# Side-chain swaps in a minibinder directed at a Legionella CBS domain protein

The target is a CBS domain protein from Legionella, and the sequence used may be one domain of it. Its binding site is largely helical, combining nonpolar side chains with charged ones.

Target sequence: MQVKEIMTSKPEFLLTTATITEAAKKMRELDTGFLPIGDKEKDKIVGILTDRDLVISALANKNPLDTPVKNVMHKDVWYCFESDDVKKAHESMKEKKIRRLIVLNKDKKLSGVLSLGDIALHCDTKLSGEALKKISVH

Starting minibinder, 71 residues: SDYLDENPTPEQEREFERYLREAQRRVANPEDDIALHRAFVALIEDDVENFLAFLTLFLRYVARQRARRAQ

Here is the predicted structure of the unmutated complex.
């Protein structure tokens, strides 16, 4: 089974100039704890940001709420390709101790996001059919 | 190939049983496979290492319960 078959396609992302407040509002709007961060060209991902990063930035480090996300994002972008096997992608998550990967197409452009939630959502398709596809683990 | 064909260790089987029992306690009807699956996944969501093994074991459990209910 390939990553593209179960991934979240066409993910929304923020630009590096977005604030941590804007990031928190976007996470609430999308019901996600994870956002890709792009440069001014929206197909180029230069970082990732989690809700944990926002909590640490705003509360532990007391960064101003208008702090740009580029100052607090993870710049080491962990990714896989949409044609990769899901089991191989999961091995990468284990090695890097992460629950999400950015998914790229053959041209290295953003194609999706793969999460453990995506894996769980499709695990029961063989047993229960369409009803289990709607279970969110976000 | 199918990513839900893990070979769980005895320790993974013991931990799976613990999580399964807790998920069964959290749902109103443990025979509701959708509700049980949701509760189970919420309990294991941070365990990246064992995630596929626990899902594999969960699918085997549900398959066995459905076979029993069909008899």
């Amino acid at each position: 089974m390939q990553v593209k078959e179960i991934m979240t396609s066409k993910p929304e992302f923020l630009l590096t100039t977005a604030t941590i407040t804007e990031a928190a509002k976007k996470m609430r709007e999308l019901d996600t704890g994870f956002l890709p961060i792009g440069d001014k060209e929206k197909d180029k991902i230069v970082g990732i940001l989690t809700d944990r990063d926002l909590v640490i930035s705003a509360l532990a480090n007391k960064n101003p709420l208008d702090t740009p996300v580029k100052n607090v994002m993870h710049k080491d972008v962990w990714y896989c390709f949409e044609s990769d096997d899901v089991k191989k992608a999961h091995e990468s998550m284990k090695e890097k101790k992460i629950r999400r990967l950015i998914v790229l197409n053959k041209d290295k452009k953003l194609s999706g996001v793969l999460s453990l939630g995506d894996i769980a959502l499709h695990c029961d398709t063989k047993l229960s059919g369409e009803a289990l596809k709607k279970i969110s683990v976000h | 190939s199918d990513y839900l064909d893990e070979n769980p260790t005895p320790e993974q089987e013991r931990e799976f049983e613990r999580y399964l029992r807790e998920a069964q306690r959290r749902v109103a009807n443990p025979e509701d496979d959708i509700a049980l699956h949701r509760a189970f996944v919420a309990l294991i969501e941070d365990d990246v290492e064992n995630f596929l093994a626990f899902l594999t074991l969960f699918l085997r459990y549900v398959a066995r319960q459905r076979a029993r209910r069909a008899q």

The complexes described here are computer models, and every binding outcome is predicted from them rather than measured. Each trial makes its swaps in the baseline, meaning the best binder so far, and is compared with it.

Trial 1. The swap p.Glu6Lys reverses a charge in the binder's opening loop, where Glu6 forms a salt bridge with target Lys87. After the swap, the binder shows a predicted loss in affinity relative to the baseline. No reliable bound arrangement emerges, possibly because attraction gives way to repulsion between lysines.

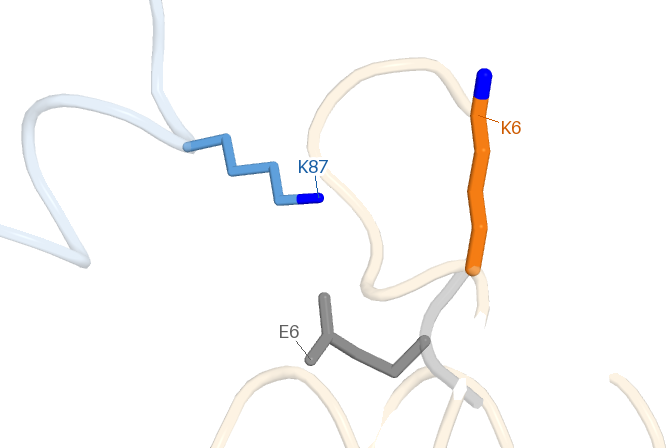
The p.Glu6Lys swap beside target Lys87, with the old side chain gray, the new one orange and the target blue. Throughout, dashed lines are the polar contacts of just the one model drawn; only those that persist from model to model count as bonds in the text.

Trial 2. In binder helix 2, Val41 rests against target Ala120. The swap under evaluation is p.Val41Trp, and the resulting binder is predicted to be looser than the baseline. Its placement becomes uncertain, suggesting that the indole is too large for the space valine occupies.

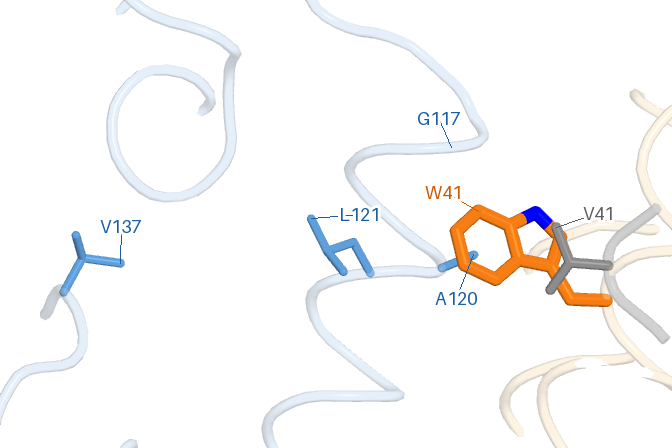
The p.Val41Trp swap with target Gly117, Ala120, Leu121 and Val137.

Trial 3. Also in helix 2, p.His37Phe replaces a histidine that lies against target Ala120, Cys123 and Asp124 and hydrogen-bonds to the last. The swap is predicted to make the binder tighter, and it enters the baseline. Phe37 loses the hydrogen bond but keeps those neighbors and reaches target Leu127, so a nonpolar ring probably suits this patch better. Elsewhere, binder Ile34 and Leu52 gain contact with target Ser128 and Ile119, respectively. The binder's first three residues give up polar interactions, while its Asp5 gains a backbone hydrogen bond with target Lys87.

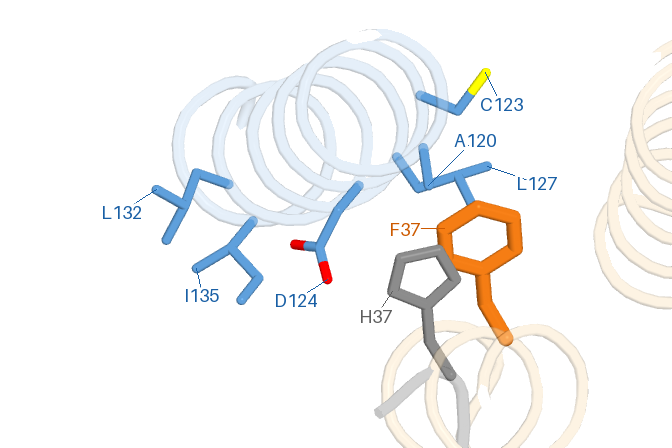
The p.His37Phe swap with target Ala120, Cys123, Asp124 and Leu127.

Trial 4. The swaps are p.Ile34Leu, at a helix 2 residue touching target Leu127 and Ser128, and p.Phe54Tyr, at a helix 3 residue with no lasting target contact. In the models, this variant behaves as a severely compromised binder. Leu34 keeps the same partners and Tyr54 acquires none, so the contacts do not explain the loss.

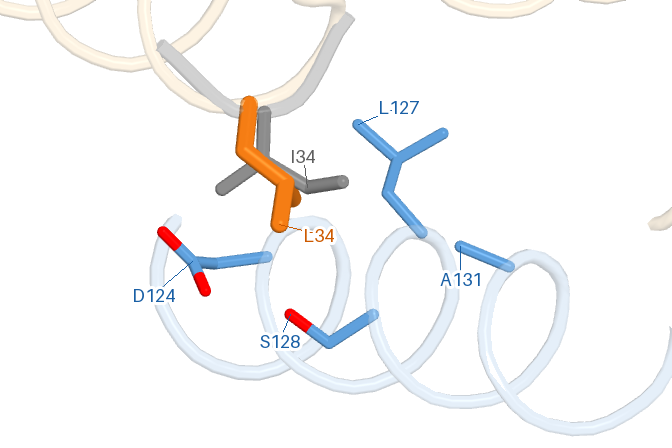
The p.Ile34Leu swap with target Asp124, Leu127, Ser128 and Ala131.

Trial 5. In the loop between binder helices 2 and 3, p.Asp46Trp replaces an aspartate salt-bridged to target Arg99. With this swap, the predicted association deteriorates. Trp46 lies against the arginine, while target Lys87 trades its bond with binder Asp5 for contact with Tyr3 and a salt bridge to Glu6. An indole can pair favorably with arginine, but here it may not repay the lost charge pair.

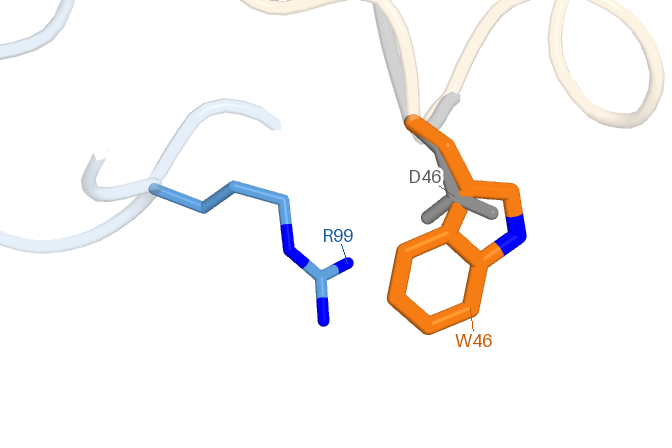
The p.Asp46Trp swap beside target Arg99.

Trial 6. Here p.Asp5Tyr alters the loop residue whose backbone bonds to target Lys87, and p.Ile34Leu alters the contact with target Leu127 and Ser128. After these swaps, the binder shows a computed loss in affinity. Tyr5 only grazes the lysine, and Leu34 retains its partners. The missing hydrogen bond may contribute, although neither swap is tested alone.

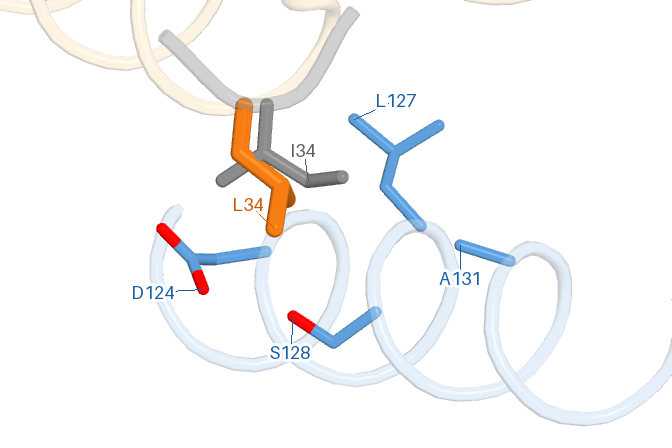
The p.Ile34Leu swap near target Leu127 and Ser128.

Trial 7. The pair under evaluation is p.Ile34Leu, beside target Leu127 and Ser128, and p.Asp46Trp, at the salt bridge to target Arg99. The resulting binder is predicted to be looser than the baseline. Trp46 again rests on the arginine, and Leu34 finds no new partner. Leucine apparently fails to offset the cost seen in trial 5.

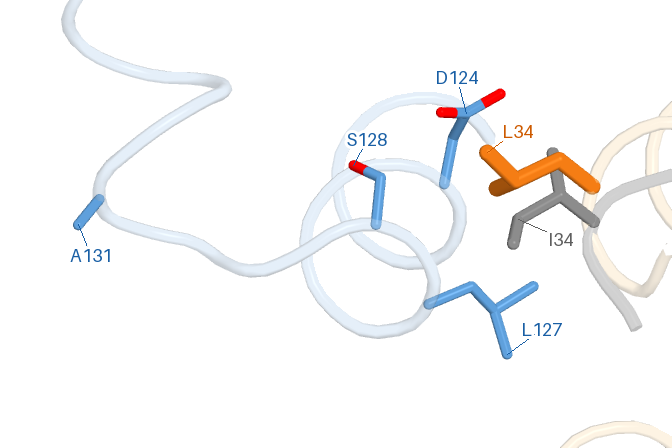
The p.Ile34Leu swap among target Asp124, Leu127, Ser128 and Ala131.

Trial 8. This trial combines p.Asp46Trp, at the bridge to target Arg99, with p.Phe54Tyr, at a position lacking a steady partner. Together they are expected to make the binder looser. Trp46 meets the arginine and Tyr54 remains unengaged, so the loss may share its cause with trial 5.

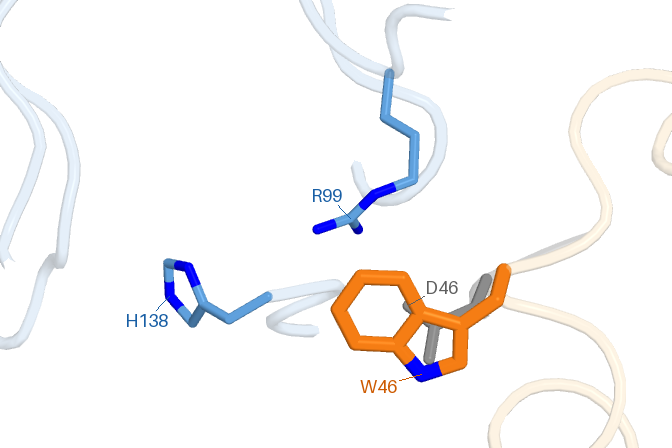
The p.Asp46Trp swap with target Arg99 and His138.

Trial 9. The swap p.Asp5Phe, at the backbone bond to target Lys87, accompanies p.Val48Glu in helix 3. Binder Val48 nestles among target Met93, Lys94, Arg99 and Leu116, and its backbone bonds to target His90. The variant is modeled as a severely compromised binder, with no dependable placement. Burying a carboxylate beside methionine and leucine is plausibly costly despite the nearby positive charges, though Phe5 may contribute.

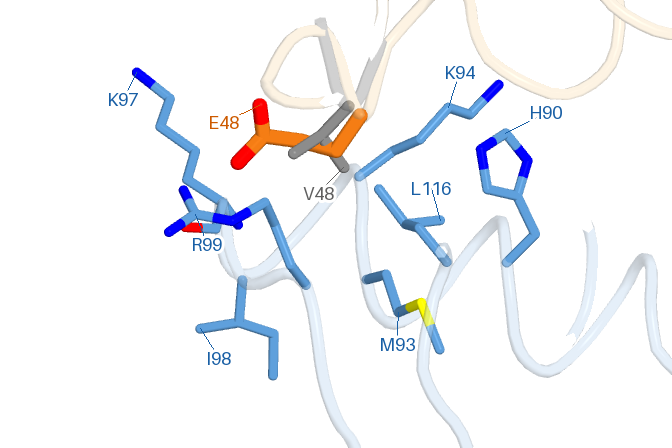
The p.Val48Glu swap with target His90, Met93, Lys94, Arg99 and Leu116.

Trial 10. The swap p.Glu6Asp shortens a loop residue that now only brushes target Lys87, while p.Ile34Met alters the contact with target Leu127 and Ser128. With both, the predicted association deteriorates sharply. Asp6 has no steady partner and binder Asp5 loses its backbone bond, although Met34 adds target Asp124 to its contacts. A less anchored loop or the more flexible methionine could be responsible.

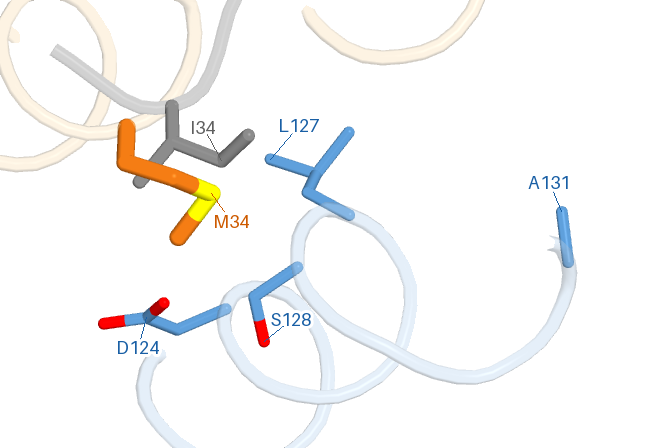
The p.Ile34Met swap with target Asp124, Leu127, Ser128 and Ala131.

Trial 11. In helix 3, p.Val48Leu enlarges the residue among target Met93, Lys94, Arg99 and Leu116, and p.Phe51Met replaces a ring covering target Leu116, Ile119 and Ala120. After these swaps, the binder shows a large predicted loss in affinity. Leu48 exchanges target Arg99 for Lys97 and Ile98, and Met51 retains only target Leu116, although binder Leu55 gains target Ile119 and Cys123. Both replacements are nonpolar, which suggests that shape matters at one or both positions.

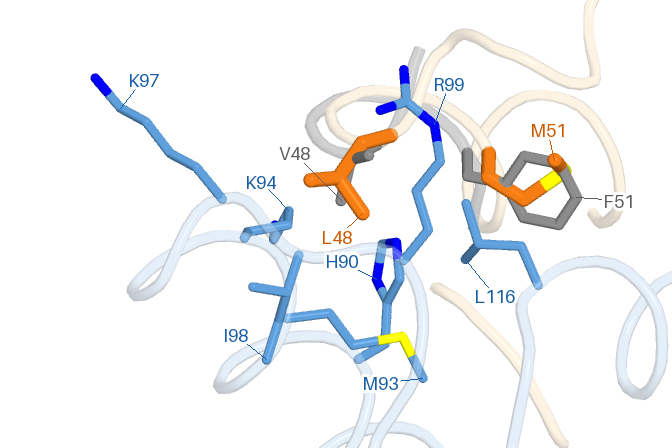
The p.Val48Leu and p.Phe51Met swaps with target Met93, Lys94, Lys97, Ile98 and Leu116.

Trial 12. Under evaluation are p.Asp46Glu, at the bridge to target Arg99, and p.Leu52Gln, at a helix 3 residue touching target Lys87, His90 and Ile119. The resulting binder is computed to be looser. Glu46 preserves the bridge, but Gln52 leaves the isoleucine and merely skims target Lys87, His90 and Glu91. The binder's opening loop also changes partners. Lost nonpolar packing is a plausible cause, though the swaps are not separated here.

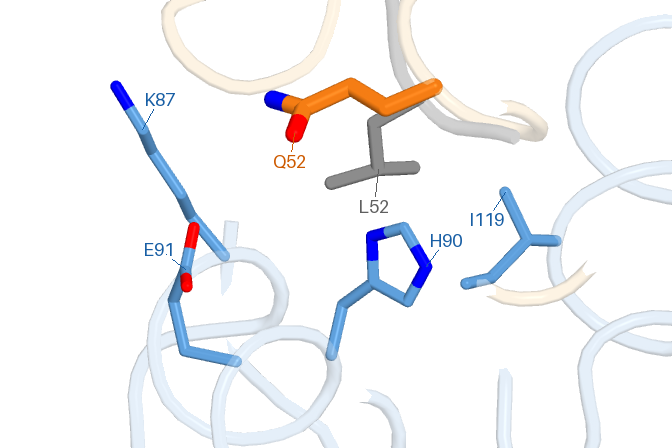
The p.Leu52Gln swap with target Lys87, His90, Glu91 and Ile119.

Trial 13. This trial combines p.Asp46Trp, at the bridge to target Arg99, with p.Thr56Glu, at a helix 3 position without steady target contact. The pair is predicted to make the binder tighter, and both swaps join the baseline. Trp46 rests on the arginine, while Glu56 has no lasting partner. Binder Glu6 bridges to target Lys87, binder Leu55 meets target Ile119, and binder Tyr3 leaves target Met1 and His122. Because p.Asp46Trp alone is unfavorable, Glu56 appears to make the difference in this pairing, though its own contacts do not explain how. One possible factor is that the backbone bond of binder Asp5, lost in the earlier Trp46 variants, survives.

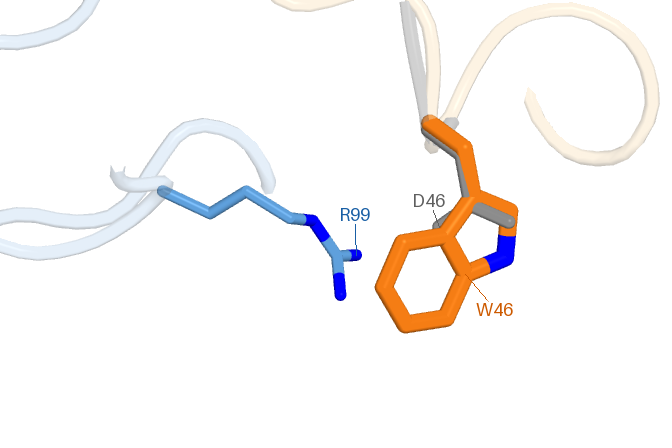
The p.Asp46Trp swap next to target Arg99.

Trial 14. The swap p.Ile34Ala trims the helix 2 side chain lying against target Leu127 and Ser128. The variant behaves in the models as a compromised binder. Ala34 only brushes target Asp124, and its methyl group is probably too short to reach the former partners.

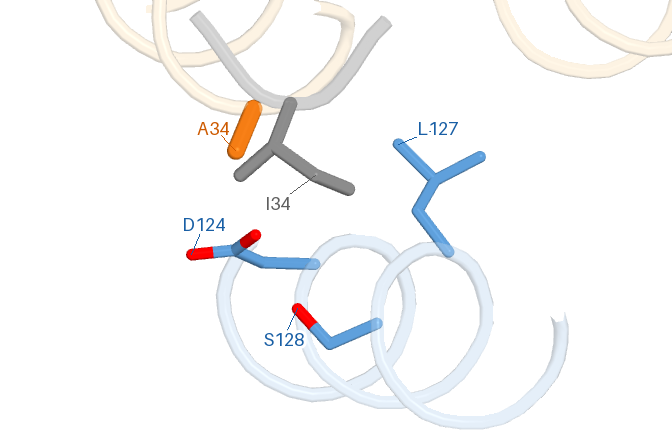
The p.Ile34Ala swap with target Asp124, Leu127 and Ser128.

Trial 15. Now made alone, p.Leu52Gln replaces a leucine that contacts target His90 and Ile119 in this baseline. With the swap, the predicted association deteriorates greatly, and the binder cannot be placed reliably. Glutamine is similar in size but polar, supporting the inference from trial 12 that this position needs nonpolar packing.

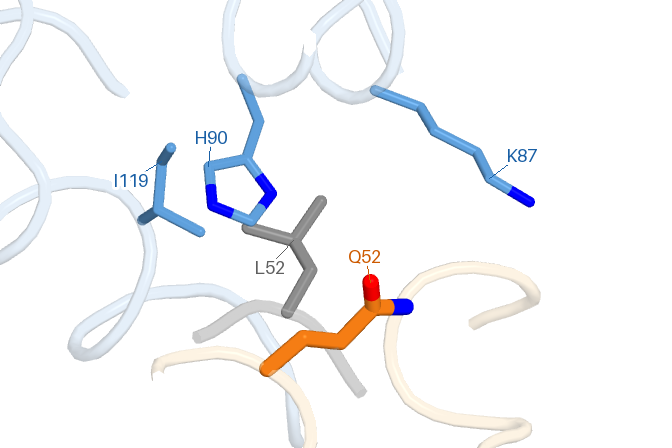
The p.Leu52Gln swap with target Lys87, His90 and Ile119.

Trial 16. Further along helix 3, p.Leu59Asp replaces a contact with target Cys123 and Leu127, and p.Val62Arg replaces another with that leucine. After these swaps, the binder shows a large computed loss in affinity. No trustworthy complex results, probably because charged groups make poor partners for this nonpolar patch, but the share of each swap is unknown.

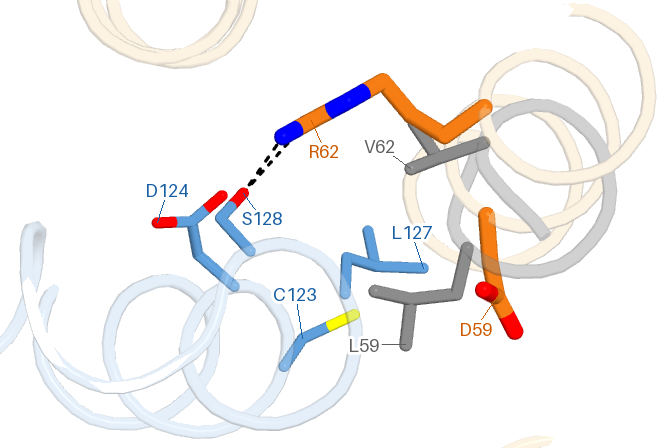
The p.Leu59Asp and p.Val62Arg swaps with target Cys123, Asp124, Leu127 and Ser128.

Trial 17. Under evaluation are p.Val48Gln, among target Met93, Lys94, Arg99 and Leu116, and p.Glu49Thr, at the adjacent residue, which lightly touches target His90 and Lys94. The resulting binder is predicted to be much looser. Gln48 keeps its backbone bond but abandons valine's packing partners for target Lys97 and Ile98, hydrogen-bonding to the backbone of the former. Thr49 keeps the same faint contacts, so displaced packing at position 48 is the likelier, though unproven, cause.

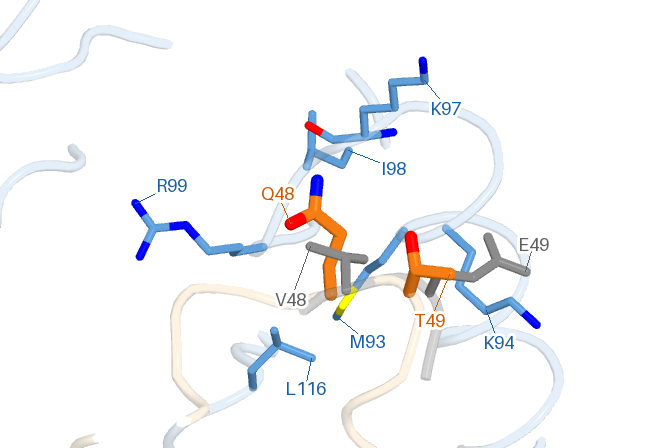
The p.Val48Gln and p.Glu49Thr swaps with target Met93, Lys94, Lys97, Ile98 and Leu116.

Trial 18. The swap p.Val48Pro replaces the same valine, with its packing partners and backbone bond to target His90. It is expected to make the binder far looser. Pro48 keeps the bond but packs only against target Leu116, and binder Phe51 shifts from target Ala120 to Ile119. The backbone bond thus seems insufficient without valine's side-chain fit.

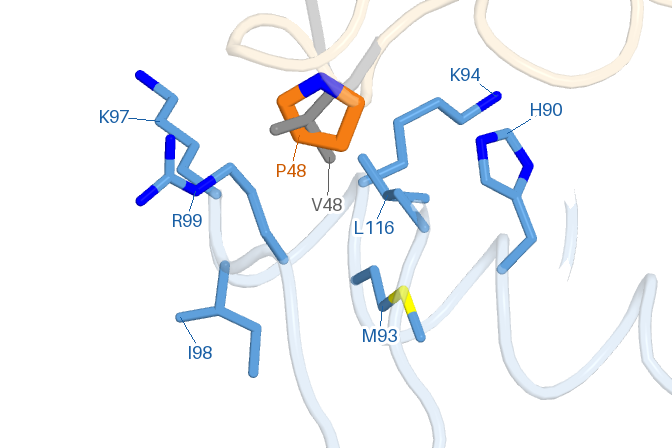
The p.Val48Pro swap with target His90, Met93, Lys94, Arg99 and Leu116.

The best design overall comes from trial 13. It carries p.His37Phe, p.Asp46Trp and p.Thr56Glu, has a confidently modeled interface, and is predicted to bind far better than the starting design.

Final sequence: SDYLDENPTPEQEREFERYLREAQRRVANPEDDIALFRAFVALIEWDVENFLAFLELFLRYVARQRARRAQ

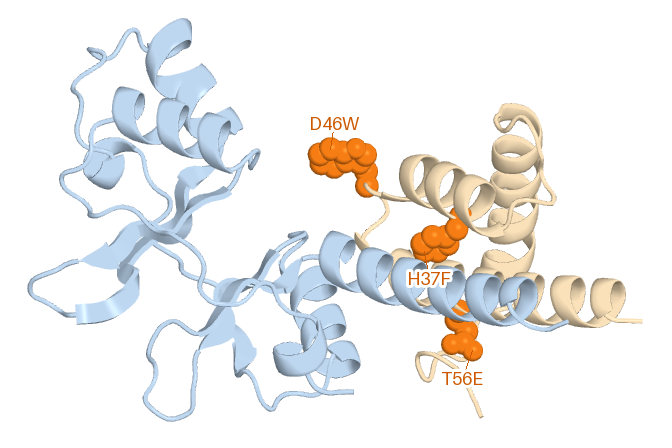
The final complex, with the target pale blue, the binder pale orange and the side chains changed by p.His37Phe, p.Asp46Trp and p.Thr56Glu as orange spheres.

The predictions favor a binder that covers target Leu116, Ile119, Ala120, Cys123 and Leu127 with closely fitting nonpolar side chains. On binder helix 2, this means isoleucine at 34, phenylalanine at 37 and a compact valine at 41. On helix 3, it means valine at 48 and leucine at 52, with Phe51, Leu59 and Val62 supported only by paired swaps. Around this core, the favored binder has salt bridges from Glu6 to target Lys87 and from Arg38 to target Asp124. Opposite target Arg99, aspartate at binder position 46 is preferred to tryptophan alone, but tryptophan together with Glu56 is better still. The predictions argue against a positive charge at binder position 6, trimming at 34, great bulk at 41, reshaping at 48, and polar or charged replacements along the nonpolar face of helix 3.